Engineer: This site on a lipocalin-like domain-containing protein from Xanthocytophaga mixes greasy side chains with charged groups and exposed backbone. How does a minibinder cover the greasy parts while still giving the polar ones partners?

The target: MLIRSLFTVCLLGLVSYVTQAQVSKPVSAQPKITNSNLKLDPKLHVSIAAQSLTGGSRKSWKLTGLTTNGYKRGIDGLCMEDNILILSSDQNANYSEGANVCTKSVSQVNNLKWELSQDNKKLLLSGLPVPTTDNKNAMLGFLLGSEAEITELNDTTLRLKFKATNGYIDGKLDYVTNEVTYTAQ

The 71-residue starting binder: SEEERKFIYFLLYLIAEALREEAYKERDRYYEMWASGKVDDDEFFDIIFELPSIISELNKVISELEELLNA

Backbone model:
Amino acid sequence: MLIRSLFTVCLLGLVSYVTQAQVSKPVSAQPKITNSNLKLDPKLHVSIAAQSLTGGSRKSWKLTGLTTNGYKRGIDGLCMEDNILILSSDQNANYSEGANVCTKSVSQVNNLKWELSQDNKKLLLSGLPVPTTDNKNAMLGFLLGSEAEITELNDTTLRLKFKATNGYIDGKLDYVTNEVTYTAQ
Amino acid sequence: SEEERKFIYFLLYLIAEALREEAYKERDRYYEMWASGKVDDDEFFDIIFELPSIISELNKVISELEELLNA
């Protein structure tokens, strides 16, 4: 009667990044102004990060990388290679899967909203449909999170880390840790 | 006999637990194979989205066997 005592090393949280949102670009010299703008305002900081996300108006971010459960993969040649996240300065967002759509449970673009968390460390995305028990919207929940940590943000790269949905176990959503890399178009 | 029945339930319980552990290991194998390009996307996503339901069924079987063992 031997029960295998195996350590299940399904351990993916190996990377404990210090979550410092890449702070706004270096600011040019501050002019001296009489009363109105001597303090750095948290809203100014949000505006700089929002400007990187939207290009000041509307910016397309192509999916170029995926790390799931600690396993990294480039996107070129995969079914999701033409997936694009579009972020607009009016806080609208759209997600397009383009012409190459993964064959399983793939959803089309939704009317999404985005916002930054108060500390600019997270991208919040609302309007995402919840996957069903028969895996409807499963791919969308795998590639997008309603709350994602921004692990890199500059004018060319947006990297998001989140709890991605991965089906249901015992009636409850199961999760894996995903990190997606988007490249500015 | 009841003793024989409970022994059979215990063996089935051990098998079900081993299969559940294998389902989790299979998930890790598929992540690794996908990352190294050894399995295509359709197969990877079919398996990754199917394994939770398999684990749920095994959990159900394990729970039923636990009840039978304690009856």

Analyst: It uses two helices. The first lies against target T68, Y71 and R73, with a salt bridge from binder R27 to target D174. The second runs from target C79 past M139 and F142 to the stretch from G167 to D170. All structures and binding changes here are computed from modelled interfaces, not measured.

Engineer: How does Y31I compare with the starting design, our running best?

Analyst: Its predicted affinity matches closely. In the first helix, isoleucine covers target T68, N69 and Y71 as tyrosine does. The pose shifts, with binder R27 reaching target V176 and binder W34 leaving target T68. The ring appears dispensable.

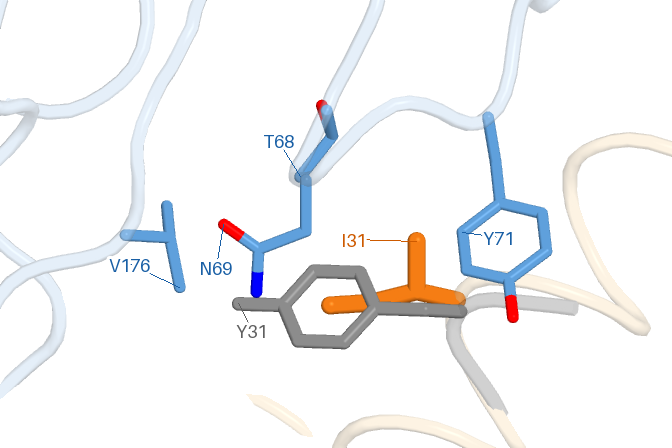
Binder Y31I near target T68, N69, Y71 and V176, with the old side chain gray, the new one orange and target residues blue. Here and below, any dashes link polar atoms that lie close in one sampled model; only those that persist from model to model count as bonds in the text.

Engineer: Is P52V better, worse or a tie?

Analyst: Far worse, by prediction. The proline, in the second helix, rests against target G167 and I169, and with valine no reliable pose emerges. Glycine has no side chain, so the compact proline ring may fit close to the target backbone, or it may shape the helix in a way valine cannot.

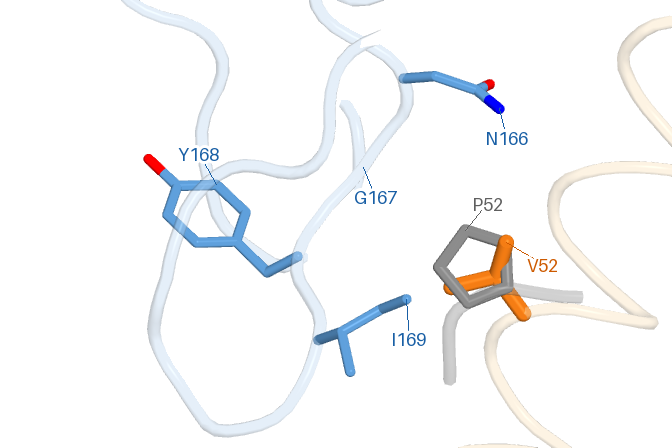
Binder P52V overlaid on the earlier pose, beside target N166, G167, Y168 and I169.

Engineer: What is the net effect of D42E+D46E?

Analyst: Essentially none on predicted binding. In the second helix, D42 hydrogen-bonds to target T103 and D46 grazes target K104. The longer glutamates keep the charge but hold neither contact, suggesting that those contacts contribute little.

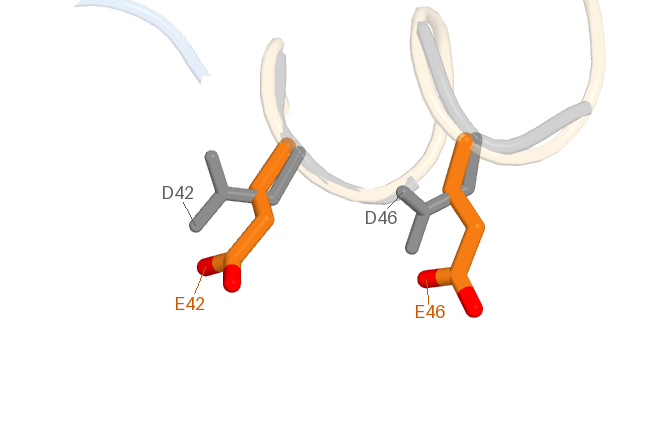
Binder D42E+D46E, with no target residue close enough to draw.

Engineer: How does W34F compare?

Analyst: It is predicted to outperform the running best and takes its place. Tryptophan, in the first helix, lies against target L66, T68 and R73. Phenylalanine keeps R73, including a hydrogen bond from the binder backbone, and trades the other two for L78. The pose shifts, bringing binder Y31 onto target V176 and breaking the bond from binder D42 to target T103. The smaller ring may let the helix settle more comfortably.

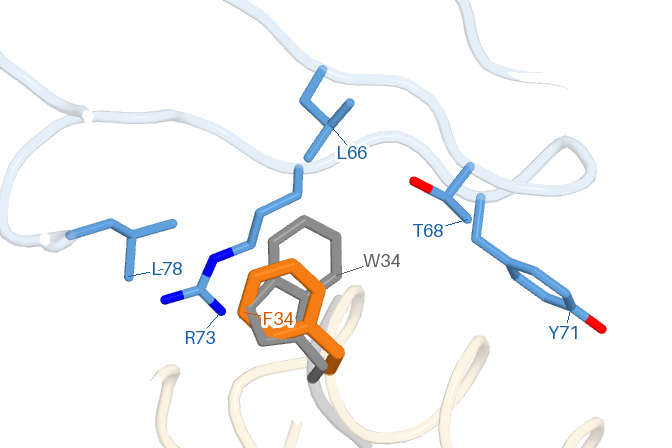
Binder W34F among target L66, T68, Y71, R73 and L78.

Engineer: With F34 in place, how would you tag I48T?

Analyst: Much worse in the model. This second-helix isoleucine only brushes target N166, yet the mutant has no dependable pose. So light a contact does not explain that. Perhaps the hydrophobic side chain supports the binder's own packing, which a polar threonine would weaken.

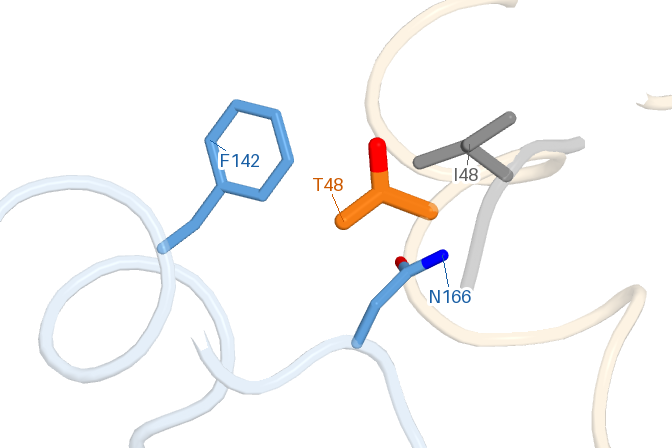
Binder I48T overlaid on the earlier pose, near target F142 and N166.

Engineer: What does Y31I do to binding on this F34 background?

Analyst: No net effect is predicted. Tyrosine here touches target T68, N69, Y71 and V176 and hydrogen-bonds to N166. Isoleucine retains only T68 and Y71, so covering those two seems to be enough.

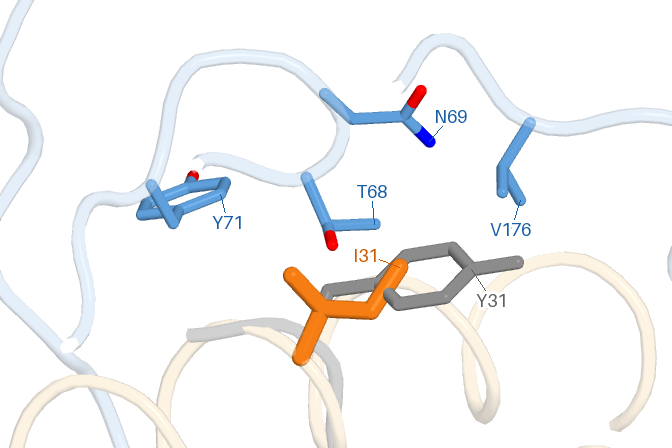
Binder Y31I beside target T68, N69, Y71 and V176.

Engineer: How does S36N measure up?

Analyst: It stays level with the running best in predicted affinity. Serine and asparagine both just skim target R73 from the first helix, so one small polar group replaces another at the fringe.

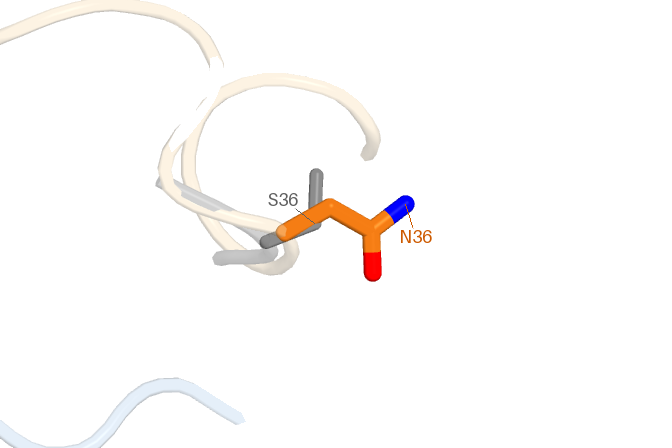
Binder S36N, with no target residue within drawing range.

Engineer: Better, worse or tie for E32D?

Analyst: A predicted tie. The shorter acid still leans on target Y71 from the first helix, so glutamate's extra reach seems unnecessary. Binder I54 also picks up target F7, to no evident benefit.

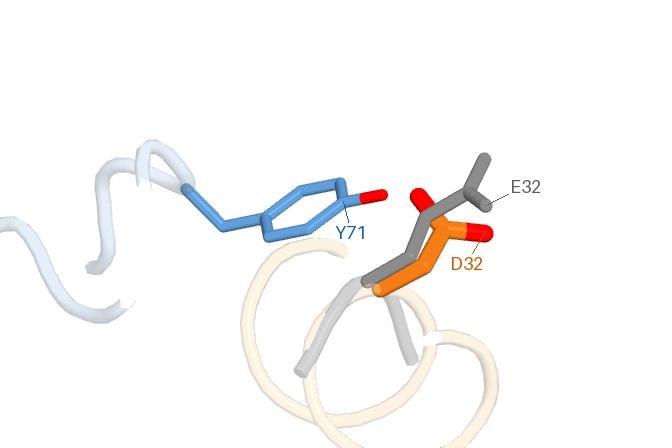
Binder E32D against target Y71.

Engineer: What is the net effect of S53T?

Analyst: Computed binding is about unchanged. Either residue makes only glancing contact with target Y168 from the second helix, and the added methyl finds nothing new to cover.

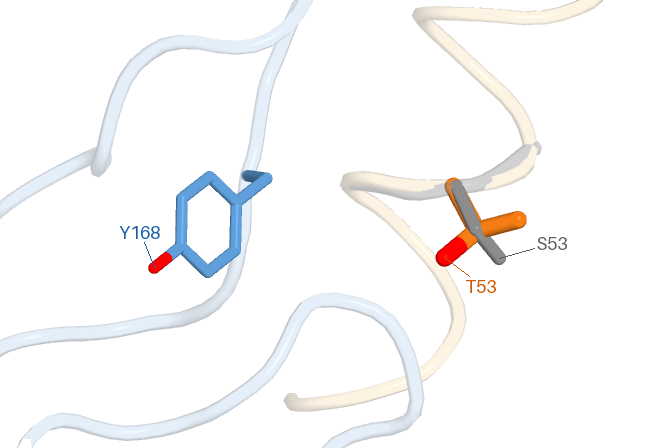
Binder S53T next to target Y168.

Engineer: How does S56A+N59E compare with the running best?

Analyst: It is predicted to fall far short. In the second helix, S56 hydrogen-bonds to the backbone of target Y168 and D170, while N59 rests on D170 and hydrogen-bonds to it. The mutant yields no trustworthy pose. Alanine removes a hydroxyl and glutamate brings negative charge toward an aspartate. Either could be costly, and the pair does not separate them.

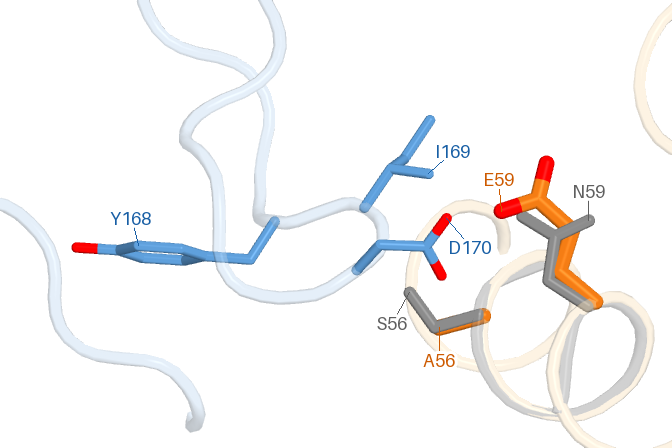
Binder S56A+N59E overlaid on the earlier pose, by target Y168, I169 and D170.

Engineer: Which tag does I55L get?

Analyst: Tie, according to the model. Isoleucine in the second helix packs against target I169, whereas leucine only grazes it. Binder P52 gains contact with target Y168, which may compensate.

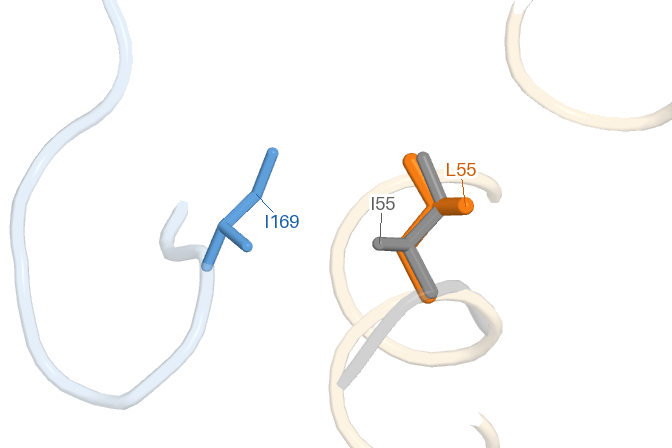
Binder I55L facing target I169.

Engineer: What does Y31L+P52I do overall?

Analyst: It brings a large predicted loss. No credible pose remains to replace the contacts of Y31 around target Y71 or of P52 on target G167. Since position 31 accepts isoleucine and P52V alone does similar damage, losing the proline is the likelier cause, though neither mutation is tested singly.

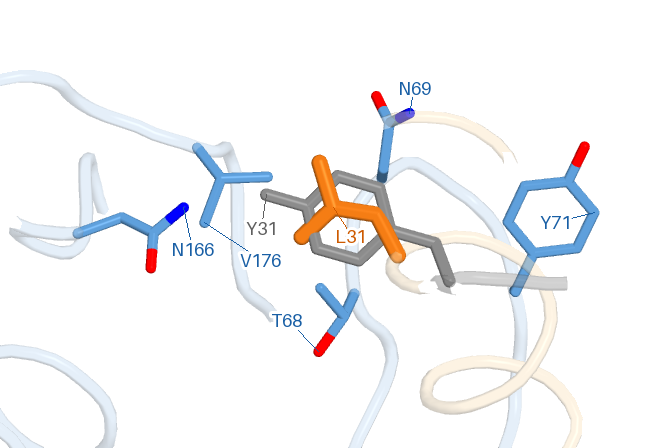
Y31L from binder mutant Y31L+P52I, overlaid on the earlier pose near target T68, N69, Y71, N166 and V176.

Engineer: How does S56T fare in affinity?

Analyst: It comes out ahead in the prediction and becomes the running best, joining F34. Threonine keeps the hydrogen bond to the backbone of target D170 but drops the one to Y168, so the contacts do not account for the gain. Its methyl might help hold the hydroxyl in a useful orientation.

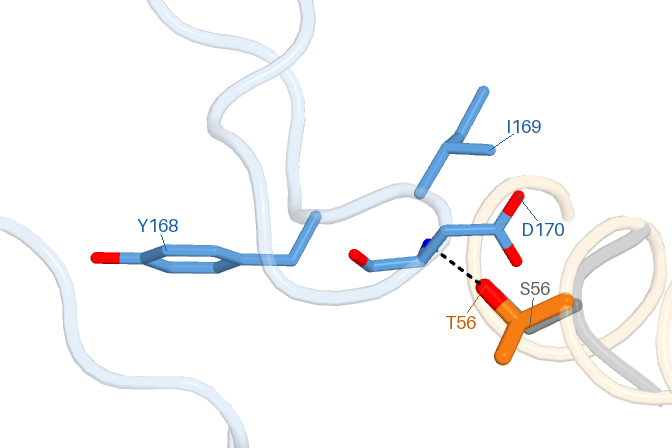
Binder S56T alongside target Y168, I169 and D170.

Engineer: Better, worse or tie for I8E+F45I?

Analyst: Better by prediction, so both mutations carry forward. Position 8, in the first helix, has no lasting target contact as either residue. In the second helix, F45 covers target C79, M80, M139 and F142, while I45 touches K104 and M139. The pose shifts and binder F49 gains target N166. The smaller side chain may allow better seating, but glutamate could also help the binder's helix, so neither earns the credit alone.

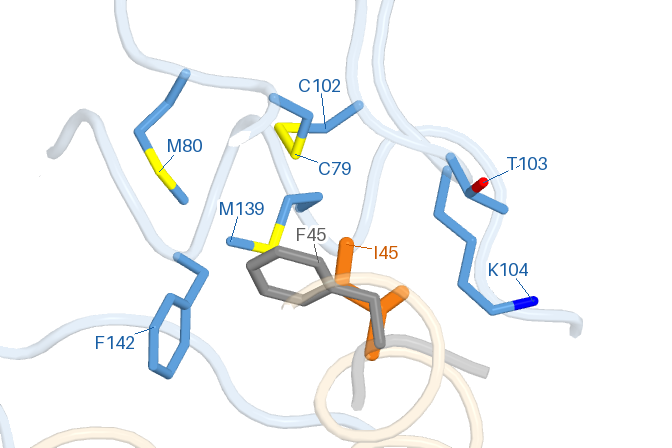
F45I from binder mutant I8E+F45I, among target C79, M80, C102, T103, K104, M139 and F142.

Engineer: What is the net effect of E32K?

Analyst: None to speak of in modelled binding. Lysine lies against target Y71 as glutamate and aspartate do, so the sign of the charge seems unimportant. Binder Y9, E22 and E26 also gain contacts with target Y17, F7 and I3 respectively, without a payoff.

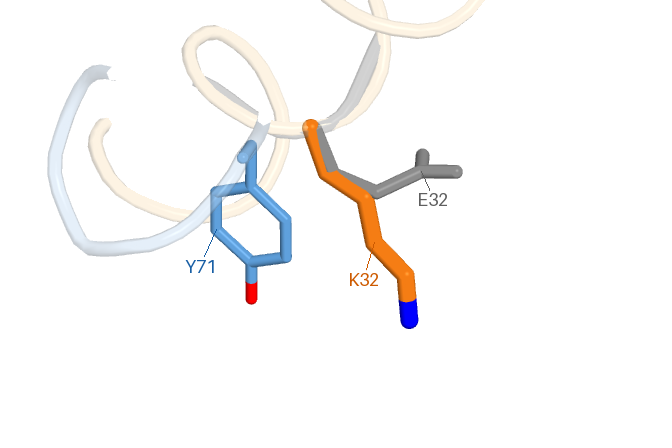
Binder E32K against target Y71.

Engineer: How does E32Y+T56L compare?

Analyst: Its predicted affinity falls far below the running best, and no pose is convincing. Tyrosine puts a bulky ring where E32 meets target Y71, and leucine cannot make the side-chain hydrogen bond from T56 to the target D170 backbone. Both mutants lacking a hydroxyl at 56 fare badly, which points there, but each carries a second mutation.

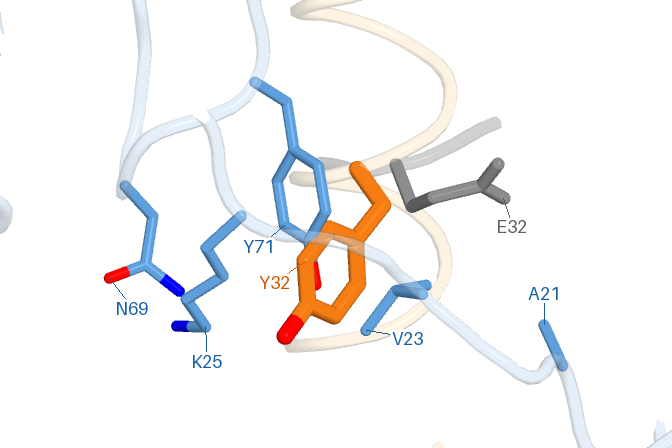
E32Y from binder mutant E32Y+T56L, overlaid on the earlier pose near target A21, V23, K25, N69 and Y71.

Engineer: How would you tag K60R?

Analyst: As a tie in the model. The lysine, in the second helix, has no consistent target partner. The pose shifts and arginine ends up near target K25, an unpromising pairing of positive charges that carries no clear cost here.

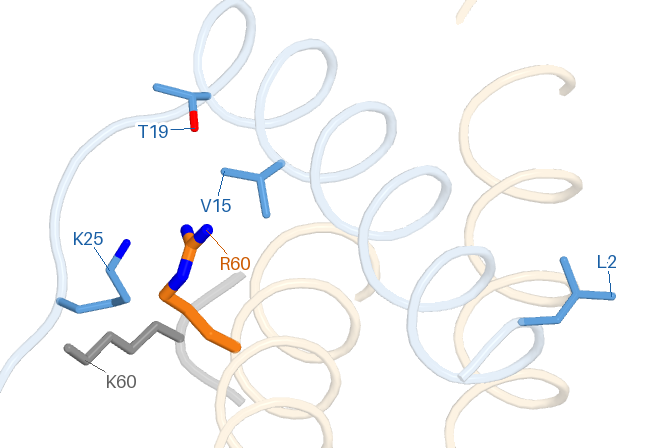
Binder K60R near target L2, V15, T19 and K25.

Engineer: And the net effect of K60F?

Analyst: No net change is predicted. Where lysine has no partner, phenylalanine just brushes target T19, probably burying too little to matter. The extra contacts of binder Y9, E22 and E26 seen with E32K appear here too, again without benefit.

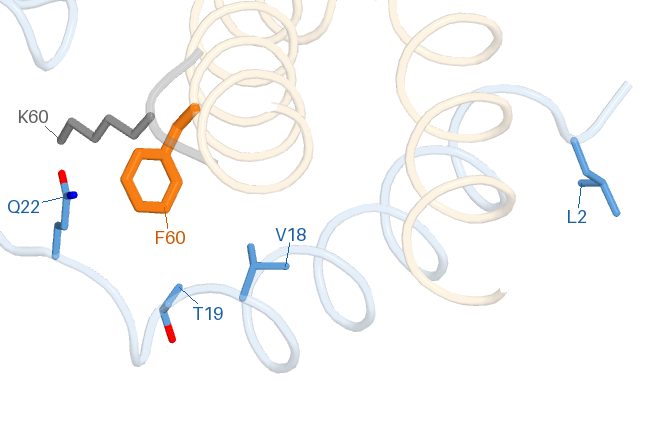
Binder K60F near target L2, V18, T19 and Q22.

Engineer: Which design is best overall?

Analyst: The one carrying I8E+W34F+F45I+S56T. It is predicted to bind far better than the start, with a confidently modelled interface.

Its sequence: SEEERKFEYFLLYLIAEALREEAYKERDRYYEMFASGKVDDDEFIDIIFELPSIITELNKVISELEELLNA

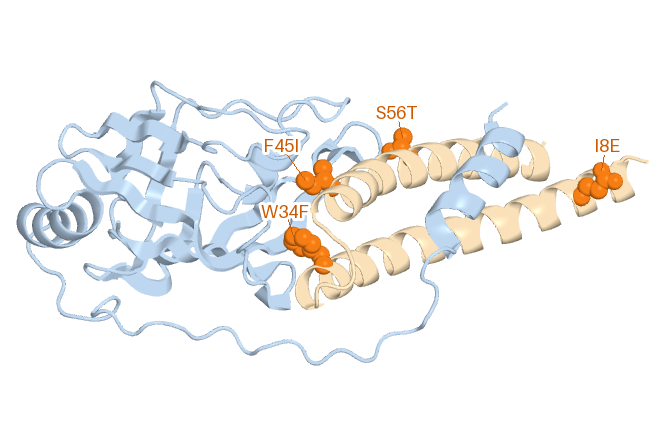
The final complex, with the target pale blue, the binder pale orange and side chains that differ from the start as orange spheres.

Engineer: What does this target want from a binder?

Analyst: On the first helix, the predictions favor phenylalanine over tryptophan at 34, against target R73 and L78, and accept tyrosine or isoleucine at 31, over target T68 and Y71. On the second, they favor isoleucine at 48, proline at 52 against target G167, and threonine at 56 bonding to the target D170 backbone, with N59 retained beside it. I45 against target M139 is favored together with E8.

Binder R27 pairing with target D174, D41 bonding to the target C79 backbone, and F49 covering target M139 and F142 also carry the modelled interface, though no mutant tests them. Binder positions 32, 36, 42, 46, 53, 55 and 60 accept certain substitutions with little predicted change.

The predictions argue against a branched aliphatic residue in place of P52 and against threonine at 48. With less certainty, because those mutations come in pairs, they also argue against removing the hydroxyl at 56 or putting an acid at 59, next to target D170.